# A nanobody for the aromatic face of CspD

The surface we are looking at belongs to the cold shock-like protein CspD from Gammaproteobacteria. Its strands carry a tryptophan, a tyrosine, two phenylalanines and two histidines, while neighbouring loops add lysines and an arginine, and a short helix completes the site.

Here is the target: MHSGSVKWFNNAKGYGFIVCEEFNEDLFIHYSAIKVEGYKTLKAGQAVTFQVEPGKRGLHAIDITPVTTSQSDSPQQEEKGEVAQQKQTA

And here is the starting nanobody: QVQLVESGGGLVQPGGSLRLSCAASRSISSFILMGWYRQAPGKERESVASHFTFFGSHYADSVKGRFTISRDNAKNTVYLQMNSLKPEDTAVYYCTTDKYGTPDTSWGQGTQVTVSS

Predicted structure:
């Protein structure tokens, strides 16, 4: 698991590159490697986590997950005792 | 700026084949991307087949094994061979190319492919 940021991504064509301090080269990404539901595009500067595999030449980023939010931050803060989910439709 | 002209579309029966051509106004030997995209009525444009010179080829799952992207550098032409065509392949097909990852190049008008029995 690696962390980096999107150098640039062409939304219309679905490809771009990631920069990561662990590597001396930019890593290629294709939109099909984005694992988050509903995400087919990325923005320059977007923080991501990813895995690396070798391509024909250079490195590919795969299993790409945007870091900003794939889920709301809903910490389990309640002490025990609250009726379950209580969170009816209100 | 590269100008692209798509051709080879038409009406074809299910199971048939077509070969699309994309003539470029400049040499394509140094392009990072050679790609075909399509847009069906009521849907967003989607990638069909892409060849990234240093990173390999990608095909949409719906066309794997049936479509093949290729190029002829002497003619500055990119091809899409479409075999075993299905009605769901009906769309306008667009070609694109990039040099060195530059921002969007112009897209052509596209070529209509209609697969109907």
């Amino acid at each position: 698991m690696h962390s980096g940021s999107v150098k640039w991504f062409n939304n219309a064509k679905g490809y771009g590159f990631i920069v990561c301090e662990e590597f001396n080269e930019d890593l290629f990404i294709h939109y099909s490697a984005i694992k988050v539901e509903g995400y087919k595009t990325l923005k320059a500067g977007q923080a991501v986590t990813f895995q690396v595999e070798p391509g024909k030449r250079g490195l590919h980023a795969i299993d790409i997950t945007p870091v900003t939010t794939s889920q709301s931050d809903s910490p389990q803060q309640e002490e025990k005792g609250e009726v379950a989910q209580q969170k009816q439709t209100a | 700026q590269v100008q692209l002209v798509e051709s080879g579309g038409g009406l074809v029966q299910p199971g048939g084949s077509l070969r699309l051509s994309c003539a470029a106004s400049r040499s394509i030997s140094s392009f990072i991307l050679m790609g075909w995209y399509r847009q069906a009525p009521g849907k967003e444009r989607e990638s069909v087949a892409s060849h990234f010179t240093f990173f390999g080829s990608h095909y949409a799952d719906s066309v794997k094994g049936r479509f093949t992207i290729s190029r002829d550098n002497a003619k500055n032409t990119v091809y899409l061979q479409m075999n075993s065509l299905k009605p769901e392949d009906t769309a306008v097909y667009y070609c694109t190319t990039d040099k060195y990852g530059t921002p969007d190049t112009s897209w052509g008008q596209g070529t209509q492919v209609t697969v109907s029995s």

Numbering runs sequentially along each chain, without an antibody scheme. Every structure and effect I describe was predicted by a model, and none was tested experimentally. A script chose the replacements, and each mutant was built on and compared with the best design so far, which I'll call the working design.

## F52L and F55V

The first mutant exchanged two phenylalanines in the binder's CDR2 loop for leucine and valine. The model could not place the starting nanobody reliably, so I can't tell you what either ring touched. I'd call the pair a predicted loser for binding the target. The mutant's placement was uncertain too. Losing aromatic surface may have mattered, but the two replacements could not be judged separately.

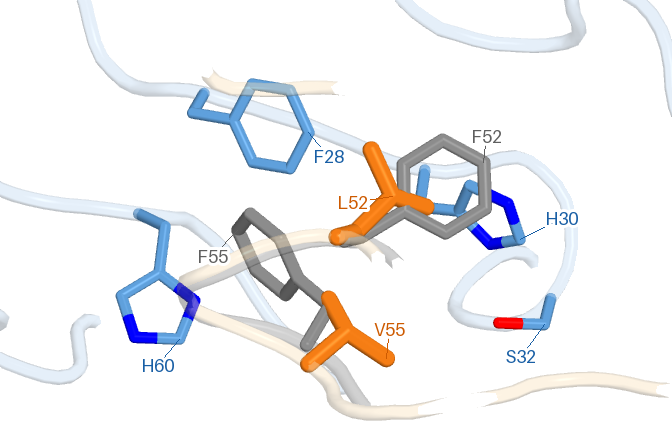
F52L and F55V near target F28, H30, S32 and H60, with the old binder laid onto the new pose, old side chains gray, new ones orange and target residues blue. Only one of the repeated predictions is pictured each time, with dashes for its possible hydrogen bonds; only those that persist from model to model count as bonds in the text.

## D98E

In CDR3, D98E lengthened an acidic side chain by one carbon, at a position whose partners were unknown. Modelled with the target, this mutant was seemingly a weaker binder. It had no dependable pose, but since the charge was unchanged, I suspect that reach or shape mattered.

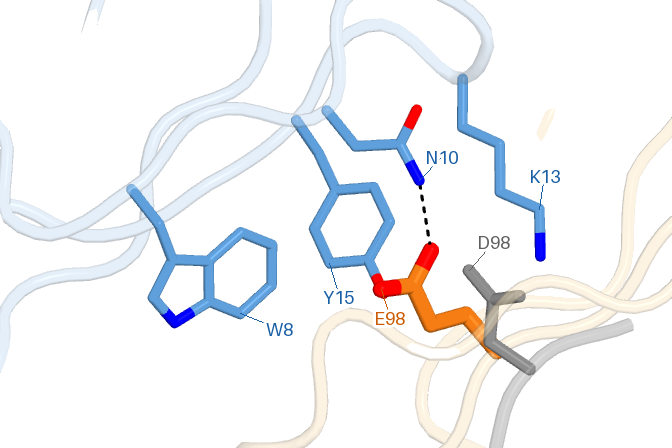
D98E with target W8, N10, K13 and Y15.

## D98Y

The same aspartate, still without assigned contacts, next became a large, uncharged tyrosine. For this binder, D98Y was predicted to hinder binding. No trustworthy contacts emerged, although the two results together suggested a preference for the short acid.

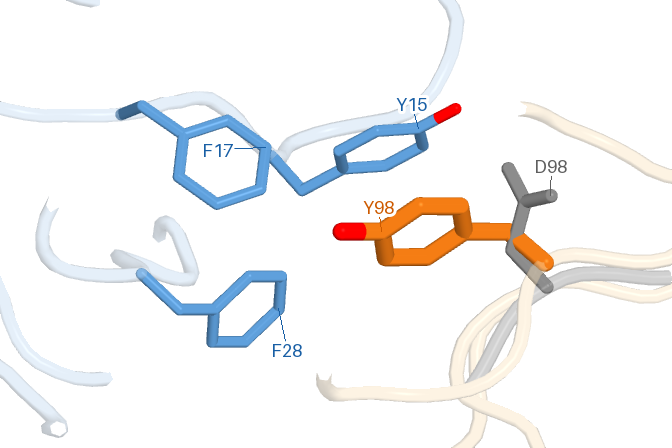
D98Y near target Y15, F17 and F28, with the old binder overlaid on the new pose.

## L33D, F54Y and F55T

This mutant made three hydrophobic positions more polar, putting a charge in CDR1 and two hydroxyls in CDR2. None of the old residues had established partners. If tested, it would be expected to come out behind the working design. Its pose remained unsettled, so the contacts offered no explanation.

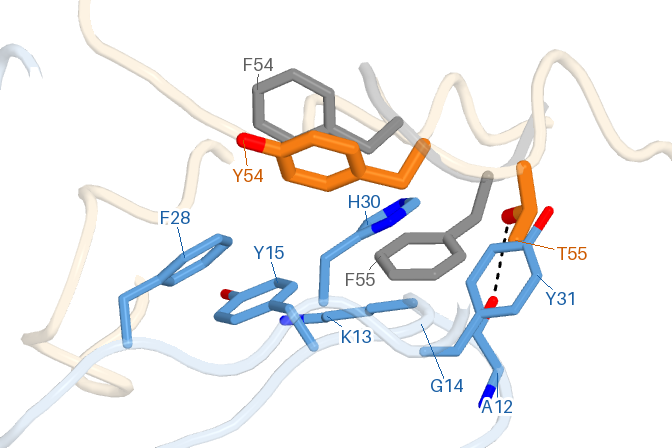
F54Y and F55T near target K13, Y15, F28, H30 and Y31, with the old binder superimposed on the new pose.

## L33V, F55I and P103L

Here all three binder loops changed, at positions with unknown contacts. Residues 33 and 55 became smaller, branched hydrophobes, and CDR3 lost a backbone-constraining proline. The prediction flagged a possible loss of affinity. With no reliable complex to inspect, I couldn't divide the cost among them.

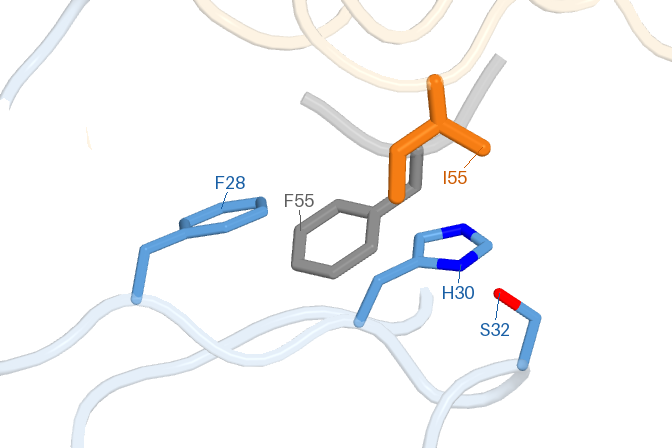
F55I near target F28, H30 and S32, with the old binder laid onto the new pose.

## T102N

T102N traded one small polar CDR3 residue, whose neighbours on the target were undetermined, for another. I'd call it neutral for predicted binding, and the working design kept its threonine. The docking stayed ambiguous, with nothing to favor an amide over a hydroxyl.

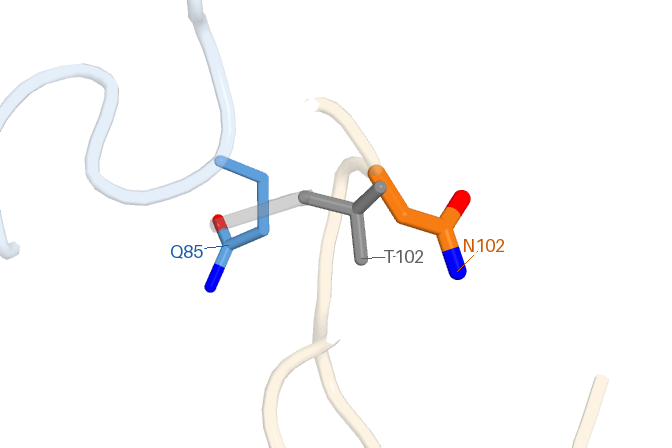
T102N near target Q85, with the old binder overlaid on the new pose.

## L33V

Now L33V came on its own, shortening a CDR1 leucine that had no known partner yet. In the modelled complex, the mutant seemed to bind more weakly. Its position was doubtful, but valine is also hydrophobic, so leucine's length or branching may have been what counted.

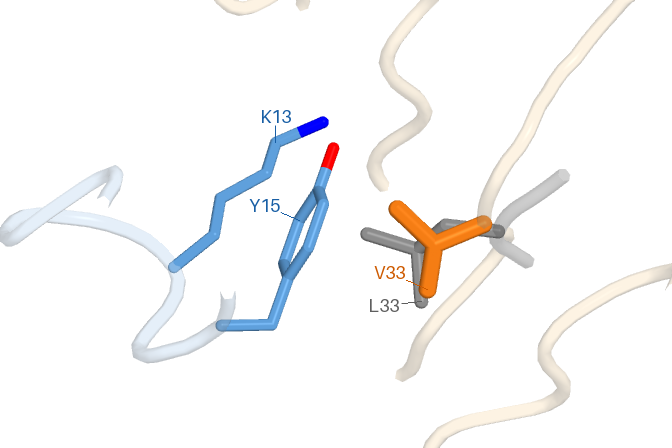
L33V beside target K13 and Y15.

## T96Q

At the base of CDR3, T96Q put a longer, more flexible side chain in place of a threonine with unresolved contacts. In this binder, the replacement hindered computed binding. No convincing pose appeared to explain why.

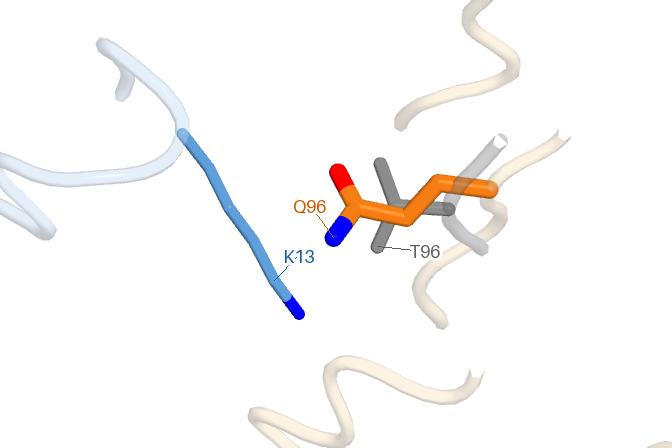
T96Q with target K13.

## F55I and T97R

This mutant removed a ring from CDR2 and added a positive charge to CDR3, again where the old contacts were unknown. In a test, it would be expected to finish level with the working design, which stayed as it was. The model still could not settle the complex. Both replacements might have been harmless, or their effects might have cancelled.

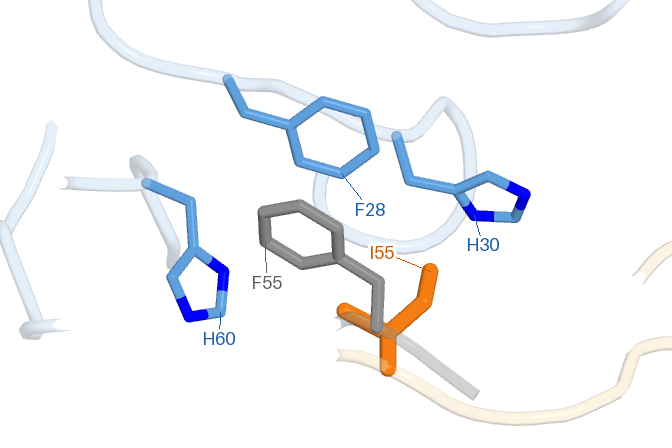
F55I near target F28, H30 and H60, with the old binder superimposed on the new pose.

## I32Y and F55L

I32Y added a ring to CDR1 while F55L took one from CDR2, and neither original residue had defined partners. The pair drew a flag for a possible drop in predicted affinity. Its placement was unreliable and revealed no cause.

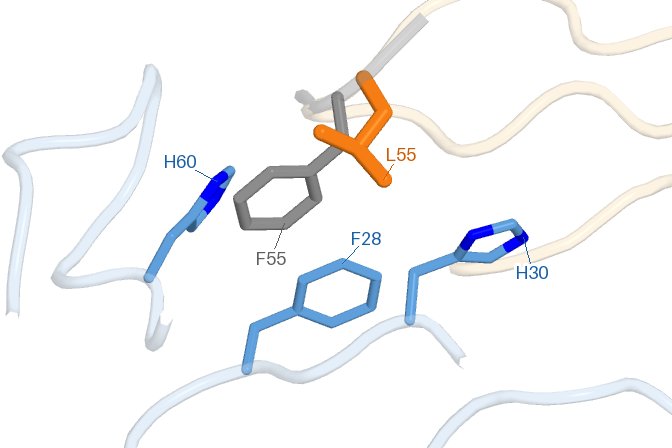
F55L near target F28, H30 and H60, with the old binder laid onto the new pose.

## I32A, K99L and Y100W

This mutant trimmed a CDR1 isoleucine to alanine, removed a positive charge from CDR3 and enlarged the adjacent aromatic residue. The old contacts were unknown for all three. I'd call the combination a predicted winner for binding, and it became the working design.

Now there was a pose we could read. Binder W100 lay against target F17, F28, R57 and G58. Binder A32 only grazed target Y15 and F28, and L99 made no consistent contact. Tryptophan's broad ring suits both aromatic neighbours and the flat end of an arginine, so it is a tempting explanation. But alanine may have made room, and losing a lysine may have eased the approach to basic loops. No mutant separated these possibilities.

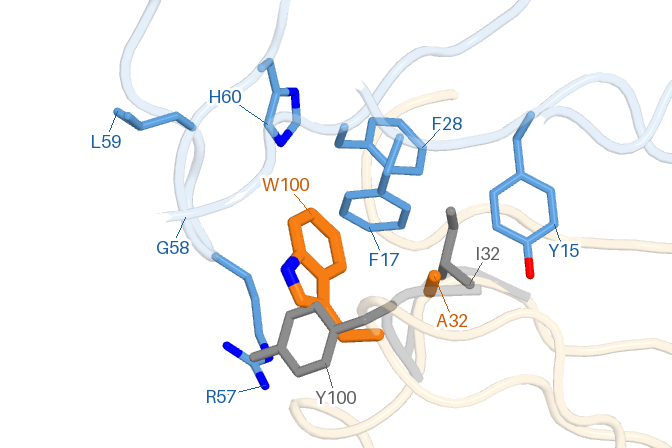
Y100W and I32A near target Y15, F17, F28, R57 and G58, with the old binder overlaid on the new pose.

## L33F

Binder L33 rested against target K13 and Y15, and L33F put a bulkier, rigid ring there. Modelled with the target, this mutant appeared to be a far weaker binder. The well-defined pose was lost altogether. Since valine had also fared worse, as had aspartate within a triple mutant, I infer that this spot favored a hydrophobe of leucine's particular size and shape.

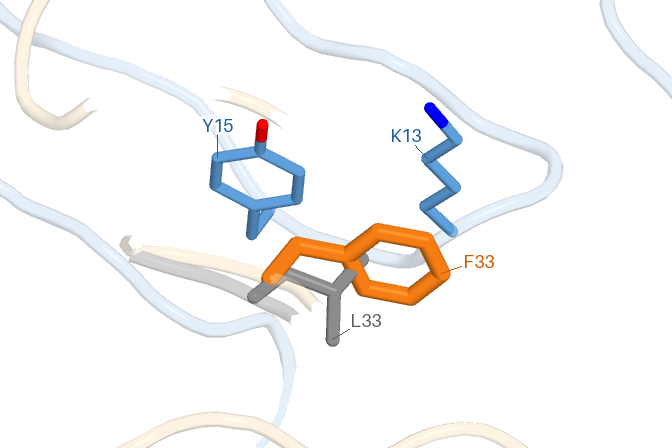
L33F beside target K13 and Y15.

## F55Y

In CDR2, F55 sat against target F28, H30 and H60, and F55Y added a hydroxyl to its ring. For this binder, the replacement was predicted to help binding, and it was carried forward.

Y55 kept the packing with target F28 and H30 but not H60, and binder F54 lost its contact with target R57. So the contacts alone did not explain the gain. Perhaps a ring with a polar tip suited this mixed aromatic and polar patch, although no new hydrogen bond appeared.

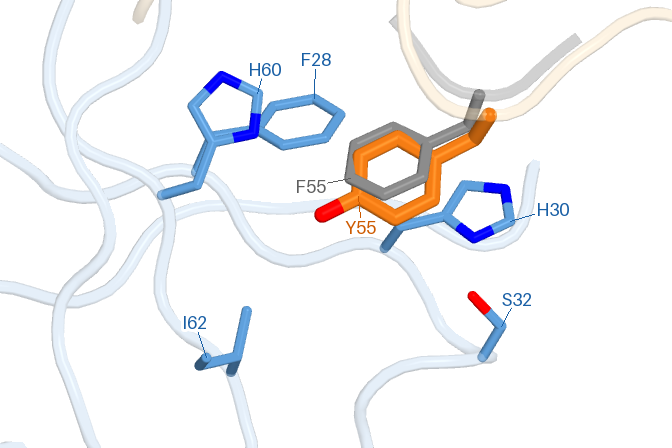
F55Y with target F28, H30, S32, H60 and I62.

## I28P and G101N

I28P introduced proline at a CDR1 position with no persistent target contact. G101N gave a side chain to a CDR3 glycine that brushed target W8 and F17. If tested, this mutant would be expected to trail the working design.

P28 also made no lasting contact, while N101 hydrogen-bonded to target K7 and D26 and packed against F17 and D26. Notice that extra contacts did not make a better design. Polar groups must shed water to form such bonds, and either replacement could have strained its loop, so the cause remained open.

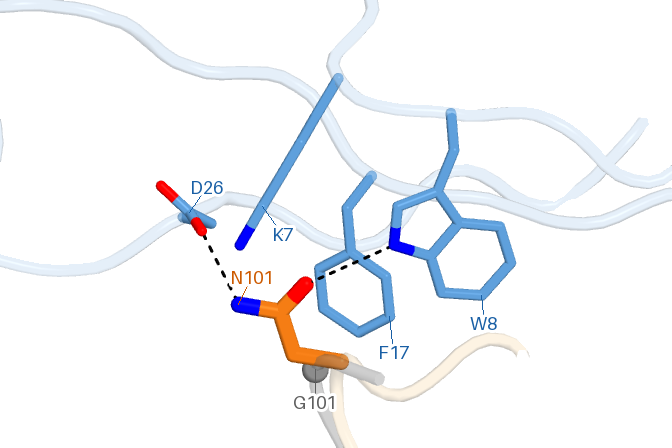
G101N with target K7, W8, F17 and D26.

## F54S and T102S

Two binder residues became serine here. F54, in CDR2, had leaned on target K56 and H60, and T102, in CDR3, had lightly touched target W8 and Y15. The prediction flagged a possible affinity gain, and both replacements joined the working design.

S54 only skimmed the ring's former partners, and S102 kept threonine's light contacts. Elsewhere, binder T53 now packed against target K56, while binder W100 lost a contact it had by then with target H60. Removing the ring may have let CDR2 settle differently, but T102S could also have contributed.

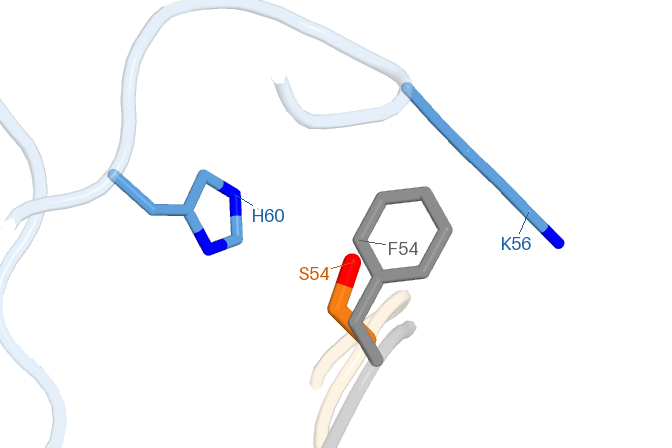
F54S with target K56 and H60.

## H58F

Binder H58, in CDR2, made glancing contact with target H30 and Y31, and H58F swapped its polar ring for a nonpolar one. I'd call this a loser for predicted binding, so histidine stayed.

F58 touched the same residues just as lightly. Hydrogen bonds appeared from binder S54 to target H60 and from the binder's G101 backbone to target W8, which did not explain a loss. Possibly the phenylalanine was too exposed to repay its hydrophobicity.

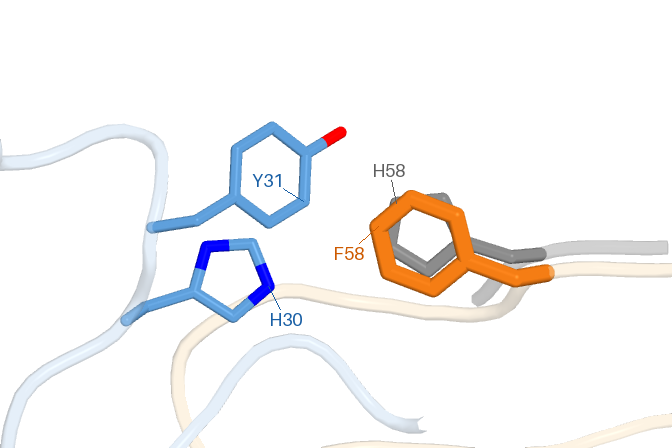
H58F beside target H30 and Y31.

## I28L

I28L moved the branch point of a CDR1 side chain that had no stable contact with the target. In the modelled complex, this mutant was seemingly a stronger binder, and it became the working design.

L28 made no stable contact either, but the binder's G101 backbone gained a hydrogen bond to target W8. I would infer an indirect effect on loop packing. That same bond had appeared with H58F, however, so it was no guarantee of improvement.

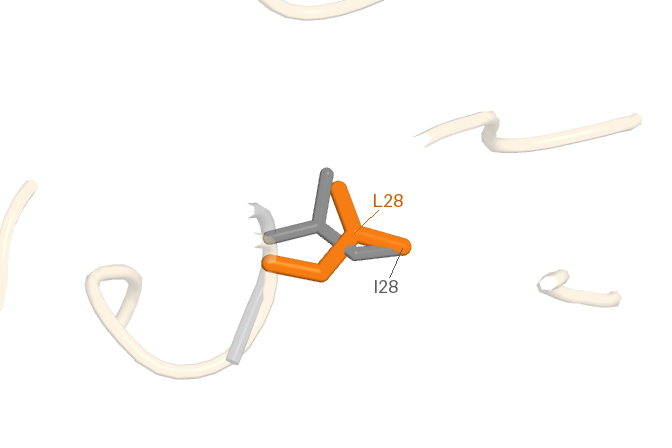
I28L, with no target residue near enough to be drawn.

## H58F alongside L28

H58F then came up in the design carrying L28, where the histidine had no regular target contact. For this binder, it was predicted to hinder binding severely, and it was not kept.

F58 now packed against target H30, and binder A32 against target F17. Binder Y55 gained a hydrogen bond to target S32, and the G101 backbone gained one to target K7, while binder T53 lost its packing with target K56. These shifts did not clearly explain so large a loss. Phenylalanine fared worse whether it packed or only grazed, which suggested that histidine's polarity or smaller size suited the position.

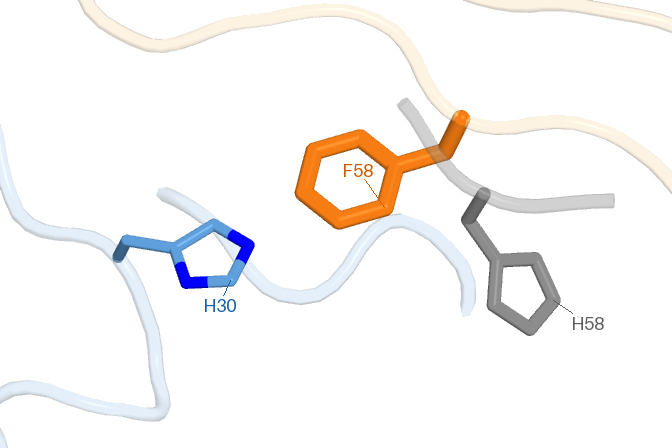
H58F beside target H30.

## I28L, I32A, F54S, F55Y, K99L, Y100W and T102S together

The best design overall carried these seven replacements. It was predicted to be far better than the start, and its interface was modelled with confidence.

Here is its sequence: QVQLVESGGGLVQPGGSLRLSCAASRSLSSFALMGWYRQAPGKERESVASHFTSYGSHYADSVKGRFTISRDNAKNTVYLQMNSLKPEDTAVYYCTTDLWGSPDTSWGQGTQVTVSS

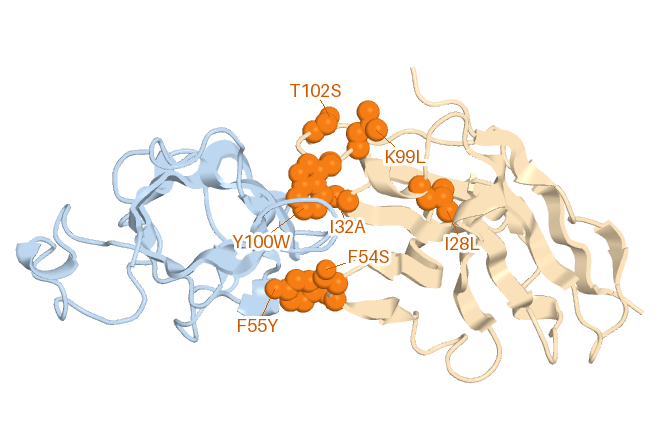
The whole final complex, with the target pale blue, the binder pale orange and side chains that differ from the start as orange spheres.

So what did this target want? The predictions favored binder rings against its aromatic face, with W100 on target F17, F28, R57 and G58, F52 on target Y15, F28 and H30, and Y55 on target F28 and H30. Beside them, they favored a medium-sized hydrophobe and a short acid. Binder L33 packed against target K13 and Y15, while binder D98 formed a salt bridge with that lysine and a hydrogen bond with that tyrosine.

Smaller binder residues completed the interface. T53 lay against target K56 and P103 against target W8. Hydrogen bonds joined the S29 backbone to target R57, the G101 backbone to target W8, and T105 to target K13. The predictions also preferred leucine at binder position 28. They accepted small side chains at 32, 54 and 102 and leucine at 99, though those arrived only in combinations.

On the same predictions, I would avoid shrinking or enlarging binder L33, lengthening D98 or making it aromatic, and putting glutamine at 96 or phenylalanine at 58. More tentatively, because the evidence came from combined replacements, I would keep the rings at 52 and 55 and the glycine at 101.